Designing a Helical Minibinder for a YgaB-like Protein

The binder covers a helical face of a YgaB-like protein from Bacillaceae, a surface of aromatic and aliphatic side chains interspersed with glutamines and aspartates. It is a 72-residue minibinder that lays two helices across this face.

Target: MQQRFNQLVSEQLATMDKLLFLQAEIERFQKLENDLIELQELTKVQSLKTEIFQKKRELKEIHRIFQEQTDDVIRSYQEEYNEVTT

Starting binder: SEEMRELLIMRAGLEAAIEDYAEMFEDLERRGDLRKARRILLILRFFERRLRRVERQIRELERELAGDDDDD

Folding the sequences together gives this model.
Amino acid sequence: MQQRFNQLVSEQLATMDKLLFLQAEIERFQKLENDLIELQELTKVQSLKTEIFQKKRELKEIHRIFQEQTDDVIRSYQEEYNEVTT
Amino acid sequence: SEEMRELLIMRAGLEAAIEDYAEMFEDLERRGDLRKARRILLILRFFERRLRRVERQIRELERELAGDDDDD
């Protein structure tokens, strides 16, 4: 029970690392997009927009995984409180 | 009701998780592990958001149960 909880927390931390990294990448790419617009590098802007879109889709999937992990943590407390097996 | 019982159990689980994660956050901050502390804080915010949703569901169900006999 304690070891399962620690494993769930570790998985959440790893997923949060991925979320934060991807959010930071999107922010950097959006800043670069603004610079390229100012420089009128429109072909590069279009390519970057495609990259940003794909990263945002990946972020949505990681958020979904994180929500599932959050539910797993909550269930671990419910199982302790319920004592259904006893 | 069974639905109300399930919501109350979920609320209790969320409250326990929030307490534990808040303690983890403070421990990490004291150790200077600010990267992990930030991650735990963000996870804590997800738990808090979920708890607020559960509390709304409880209030909605309480109103529904109170009104089922004579209110619409």

Every structure and outcome here is a structural model's prediction, unverified by experiment. Changes are always in the binder, and each variant is compared with the working design, the best so far.

1. Problem: Binder D20 hydrogen-bonds to target Y77, while R39 lies against target M16 and forms a salt bridge with D17. Can D20P+R39K be expected to out-bind the starting design? Solution: No, it ties. The proline touches target F5 instead of Y77, and the lysine keeps the salt bridge and adds target L13. The hydrogen bond seems dispensable, at least in this pairing. Neither change is kept.

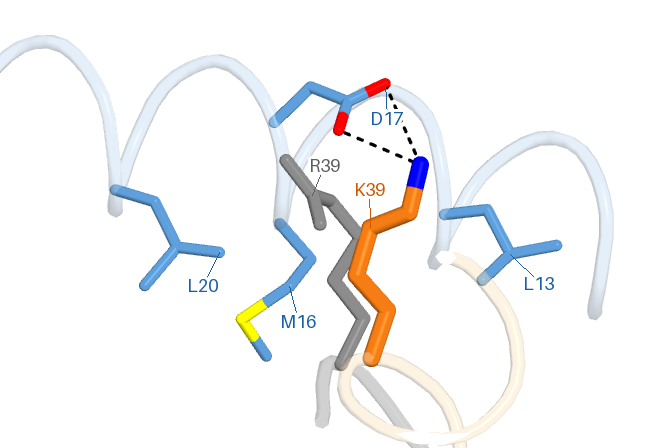
R39K beside target L13, M16, D17 and L20, with the old side chain gray, the new one orange and target residues blue. The close-ups each come from a single predicted structure, whose polar contacts are dashed; some don't hold up in repeat predictions, and the text doesn't count them.

2. Problem: Binder D20 bonds to target Y77, and K36 has no steady contact. Is D20E+K36A a predicted upgrade? Solution: No, a large downgrade, with no reliable placement on the target. The longer acid may fit poorly, though the two changes cannot be separated.

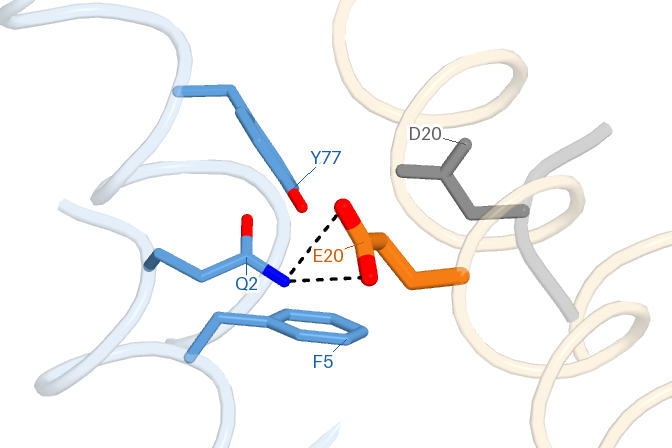
D20E with target Q2, F5 and Y77.

3. Problem: Binder I43 rests against target Q12 and F66, and F46 also meets F66. Describe the change in predicted affinity resulting from I43A+F46M. Solution: It falls steeply, and the binding geometry becomes uncertain. Altering both partners of target F66 plausibly undermines a hydrophobic cluster.

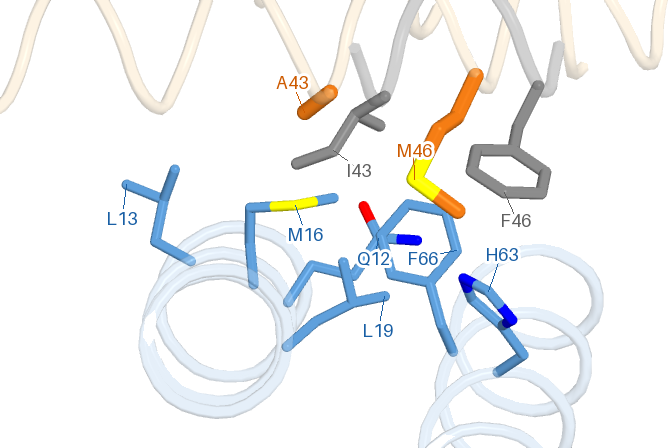
I43A+F46M near target Q12, M16 and F66.

4. Problem: Binder M24, in the first helix, only grazes target V9. Might M24V be expected to bind more poorly? Solution: No; it should bind better. The valine settles against target F5, which binder D20 now touches too. A compact branched side chain probably suits this ring better than flexible methionine. M24V joins the working design.

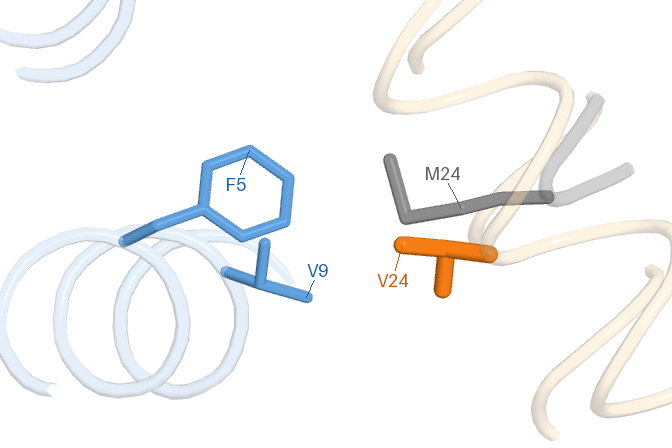
M24V with target F5 and V9.

5. Problem: Binder G13 skims target I74 and Y77, and E26 makes no lasting contact. Can G13A+E26D out-bind the working design? Solution: Yes, it is predicted to. Alanine's methyl group meets target Y77, while D26 stays out of the interface. Filling a small gap and steadying the helix are likely explanations, although G13A is not tested alone. Both changes carry forward.

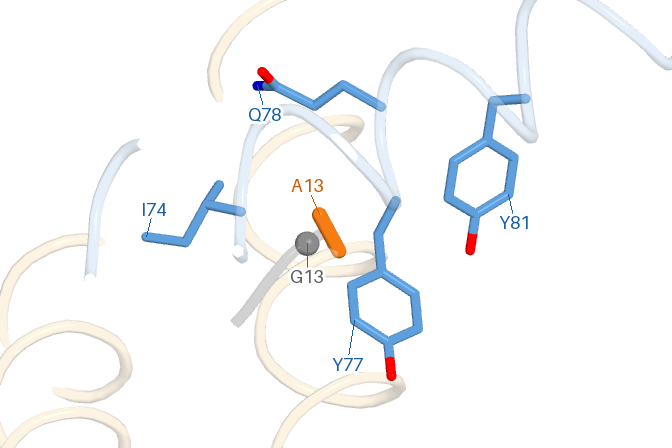
G13A with target I74, Y77, Q78 and Y81.

6. Problem: Binder I43, in the second helix, now touches target Q12, L13 and F66. Is I43V a predicted upgrade? Solution: No, a downgrade. Valine retains target Q12 and F66 but loses L13, suggesting that even one carbon fewer leaves this site underfilled.

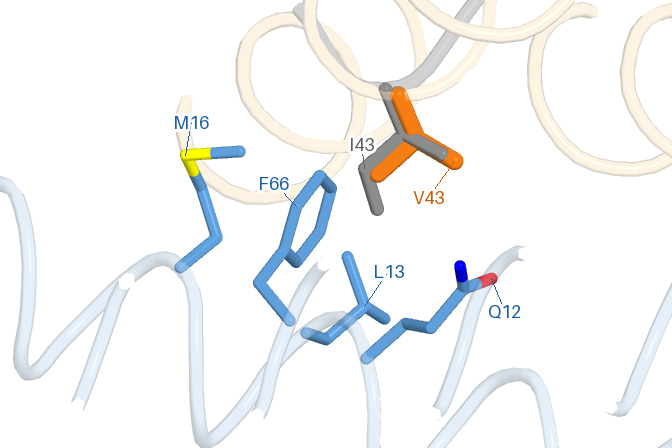
I43V with target Q12, L13, M16 and F66.

7. Problem: Binder I9 leans on target Q78, and I43 sits among target Q12, L13 and F66. What does I9V+I43N do to predicted affinity? Solution: It drops sharply, and no dependable complex emerges. A polar amide probably suits the greasy site at 43 badly, though I9V may contribute.

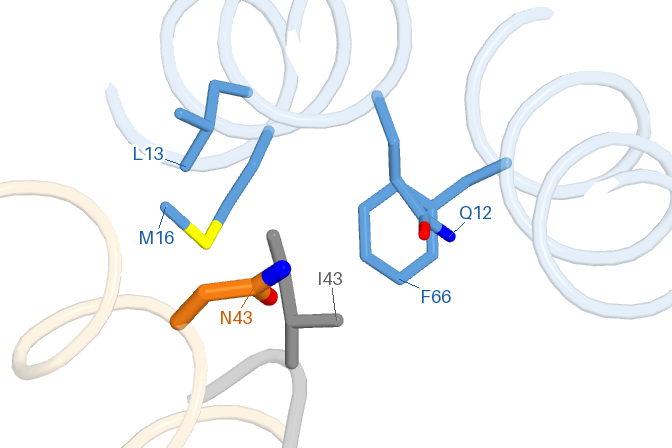
I43N with target Q12, L13, M16 and F66.

8. Problem: Binder I40 and I43 share target L13, with I43 also reaching Q12 and F66. Might I40Y+I43G be expected to bind more poorly? Solution: Yes, far poorer binding is expected, and the model cannot place the binder with confidence. Glycine presumably empties one site, while tyrosine may crowd the other.

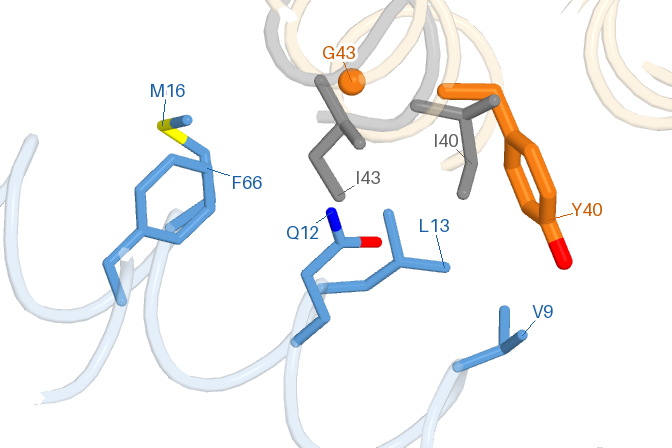
I40Y+I43G near target V9, Q12, L13 and F66.

9. Problem: Binder F46 lies against target F66. Can F46I be expected to out-bind the working design? Solution: No, it ties. Isoleucine still touches target F66. Nearby, binder I43 trades target L13 and F66 for M16, and binder L42 loses target L20. Position 46 apparently needs no aromatic ring, but the working design stands.

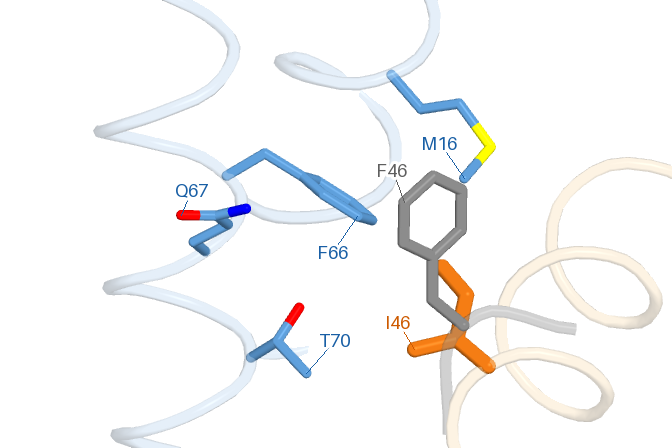
F46I with target M16, F66, Q67 and T70.

10. Problem: Binder D20 now touches target F5 and Y77, hydrogen-bonding to the latter, and L42 covers target M16 and L20. Is D20E+L42Y a predicted upgrade? Solution: No, a severe downgrade. Both new residues keep their neighbors, and binder F46 gains target M16, but the hydrogen bond disappears. Since the proline variant tied without that bond, added bulk at either position may be the better explanation.

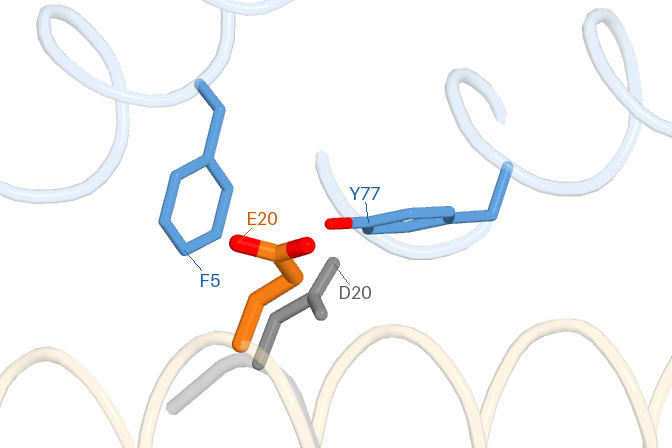
D20E with target F5 and Y77.

11. Problem: Binder A13 touches target Y77, and I43 contacts target Q12, L13 and F66. Describe the effect of A13M+I43E on predicted affinity. Solution: It falls a long way. The binder docks differently, with M13 against target L19, H63 and F66, and E43 against target V9. The original arrangement probably cannot accommodate the extra length at 13, the charge at 43, or both.

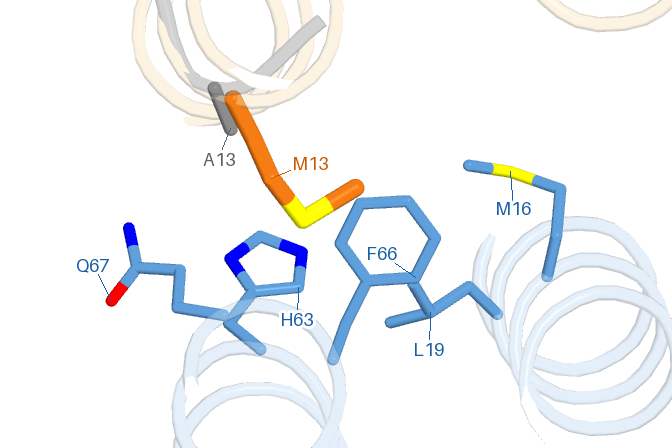
A13M with target M16, L19, H63, F66 and Q67, the old binder laid onto the new pose.

12. Problem: Binder D20 sits by target F5 and bonds to Y77. Might D20I be expected to bind more poorly? Solution: Yes, much more poorly, with no trustworthy pose. This single change shows that aromatic neighbors do not guarantee a welcome for a hydrophobic residue. Taken with the proline and glutamate variants, it suggests that position 20 prefers a compact side chain.

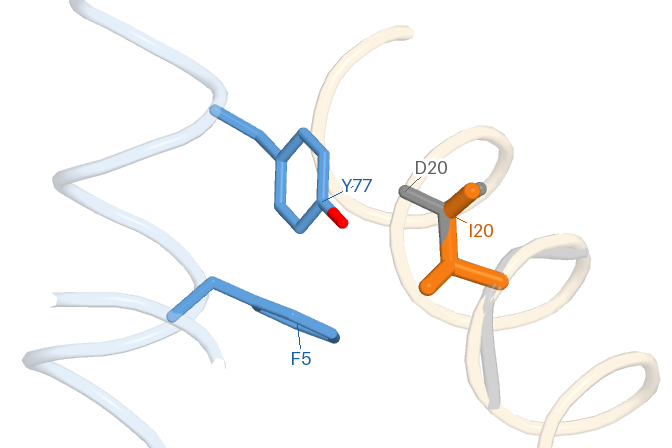
D20I with target F5 and Y77.

13. Problem: Binder M10 touches target I74, while R50 meets target I74, hydrogen-bonds to Q67 and pairs with D71. Can M10K+R50D out-bind the working design? Solution: No, a tie is predicted. K10 only brushes target I74 and Q78, and D50 puts a negative charge near target D71. The contacts do not explain the tie; the salt bridge may matter little, or K10 may compensate. Neither change is adopted.

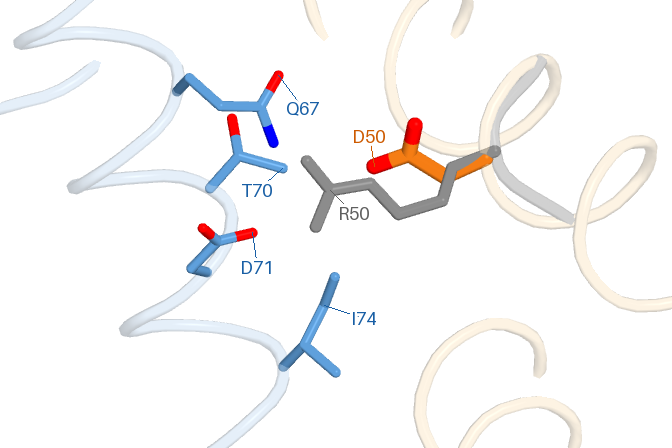
R50D with target Q67, T70, D71 and I74.

14. Problem: Binder I43 nestles among target Q12, L13 and F66. Is I43Y a predicted upgrade? Solution: No, a major downgrade. Yet tyrosine hydrogen-bonds to the backbone of target Q12 and touches Q12, M16, F66 and T70, and binder K36 and F46 gain contacts too. The ring is probably too large for a site that fits isoleucine, so extra contacts need not mean better packing.

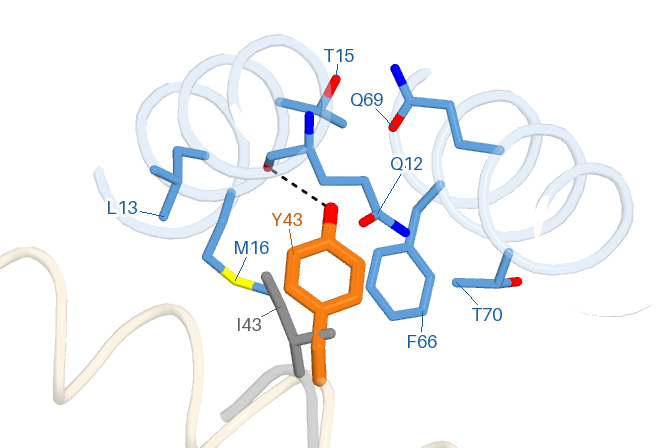
I43Y with target Q12, L13, M16, F66 and T70.

15. Problem: Binder R35 forms a salt bridge with target D17, and F47 covers target T70 and V73. How does predicted affinity respond to R35A+F47N? Solution: It falls. The bridge is gone, N47 hardly reaches target T70 and I74, and neighboring contacts reshuffle. Losing the charge pair, the hydrophobic cover, or both could account for this.

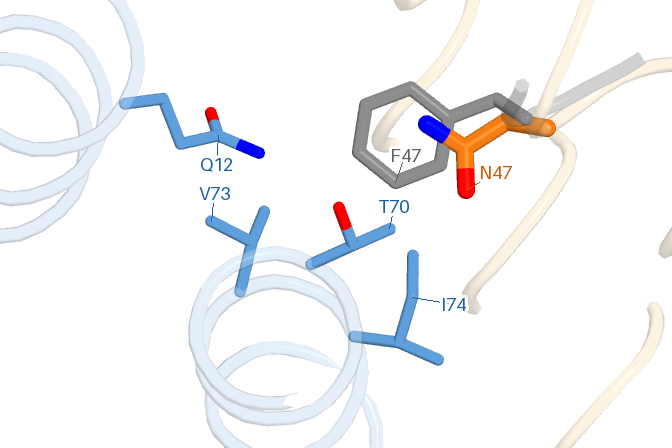
F47N with target Q12, T70, V73 and I74.

16. Problem: Binder A16 touches target Y77, and I40 touches target L13. Might A16Y+I40V be expected to bind more poorly? Solution: Yes, poorer binding is expected. Both positions keep their partners, so the contacts offer no clear cause. Tyrosine may be too bulky, or valine too short.

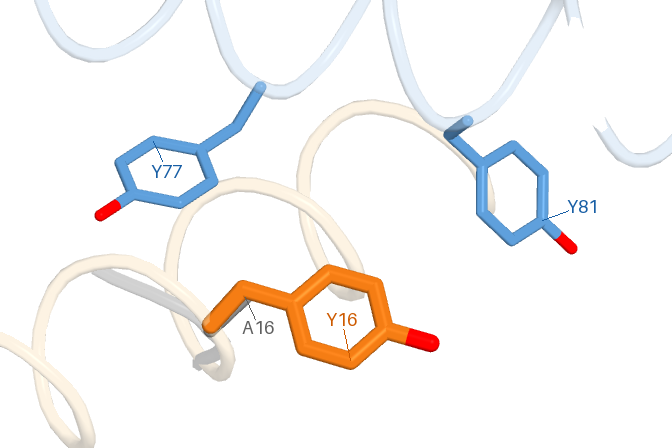
A16Y with target Y77 and Y81.

17. Problem: Binder M10 rests on target I74, and F46 on target F66. Can M10K+F46T be expected to out-bind the working design? Solution: Yes, it can. Threonine keeps target F66, lysine only skirts target I74 and Q78, and binder I43 loses target L13. These contacts do not explain the gain, and neither change is tested alone. Both are kept.

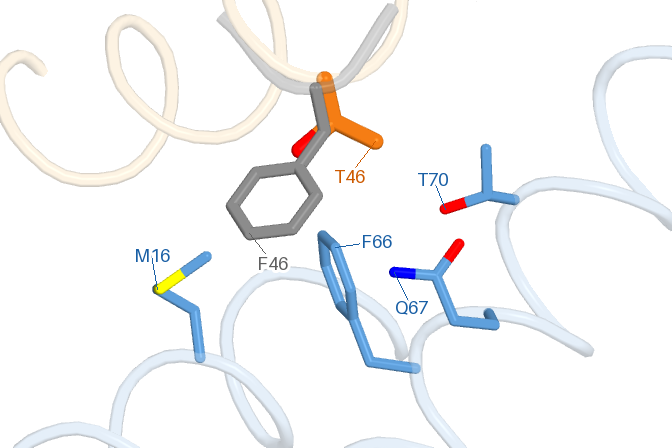
F46T with target M16, F66, Q67 and T70.

The best design overall combines M10K+G13A+M24V+E26D+F46T. Its modelled interface is confident, and it is predicted to bind far better than the starting design.

Final binder: SEEMRELLIKRAALEAAIEDYAEVFDDLERRGDLRKARRILLILRTFERRLRRVERQIRELERELAGDDDDD

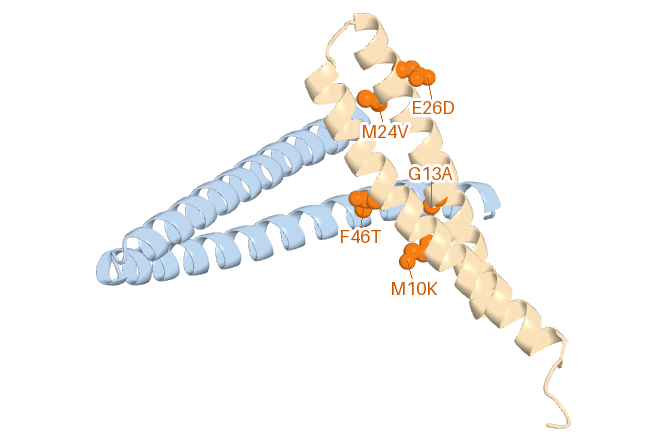
The final complex, with the target pale blue, the binder pale orange and side chains that differ from the start as orange spheres.

What does this target want? Along the binder's first helix, the predictions favor small side chains against the target's aromatic rings: alanine at 13 and 16 beside target Y77, aspartate at 20 between target F5 and Y77, and valine at 24 on target F5. Binder I9, L14, A17 and Y21 complete that side, though their individual importance is untested.

Along the second helix, the predictions most clearly favor isoleucine at 43, against target Q12 and F66. They also lean toward keeping binder I40 and L42 on the target's L13, M16 and L20 patch, F47 over target T70, V73 and I74, and positive charges at 35 and 39 near target D17. Binder positions 10, 46 and 50 appear more forgiving, with K10 and T46 favored as a pair.

The changes to avoid, by these predictions, are shrinking or enlarging position 43 and placing isoleucine at 20. Paired changes also argue against polar residues at 43 and 47, glutamate at 20, and added bulk at 13, 16, 40 or 42.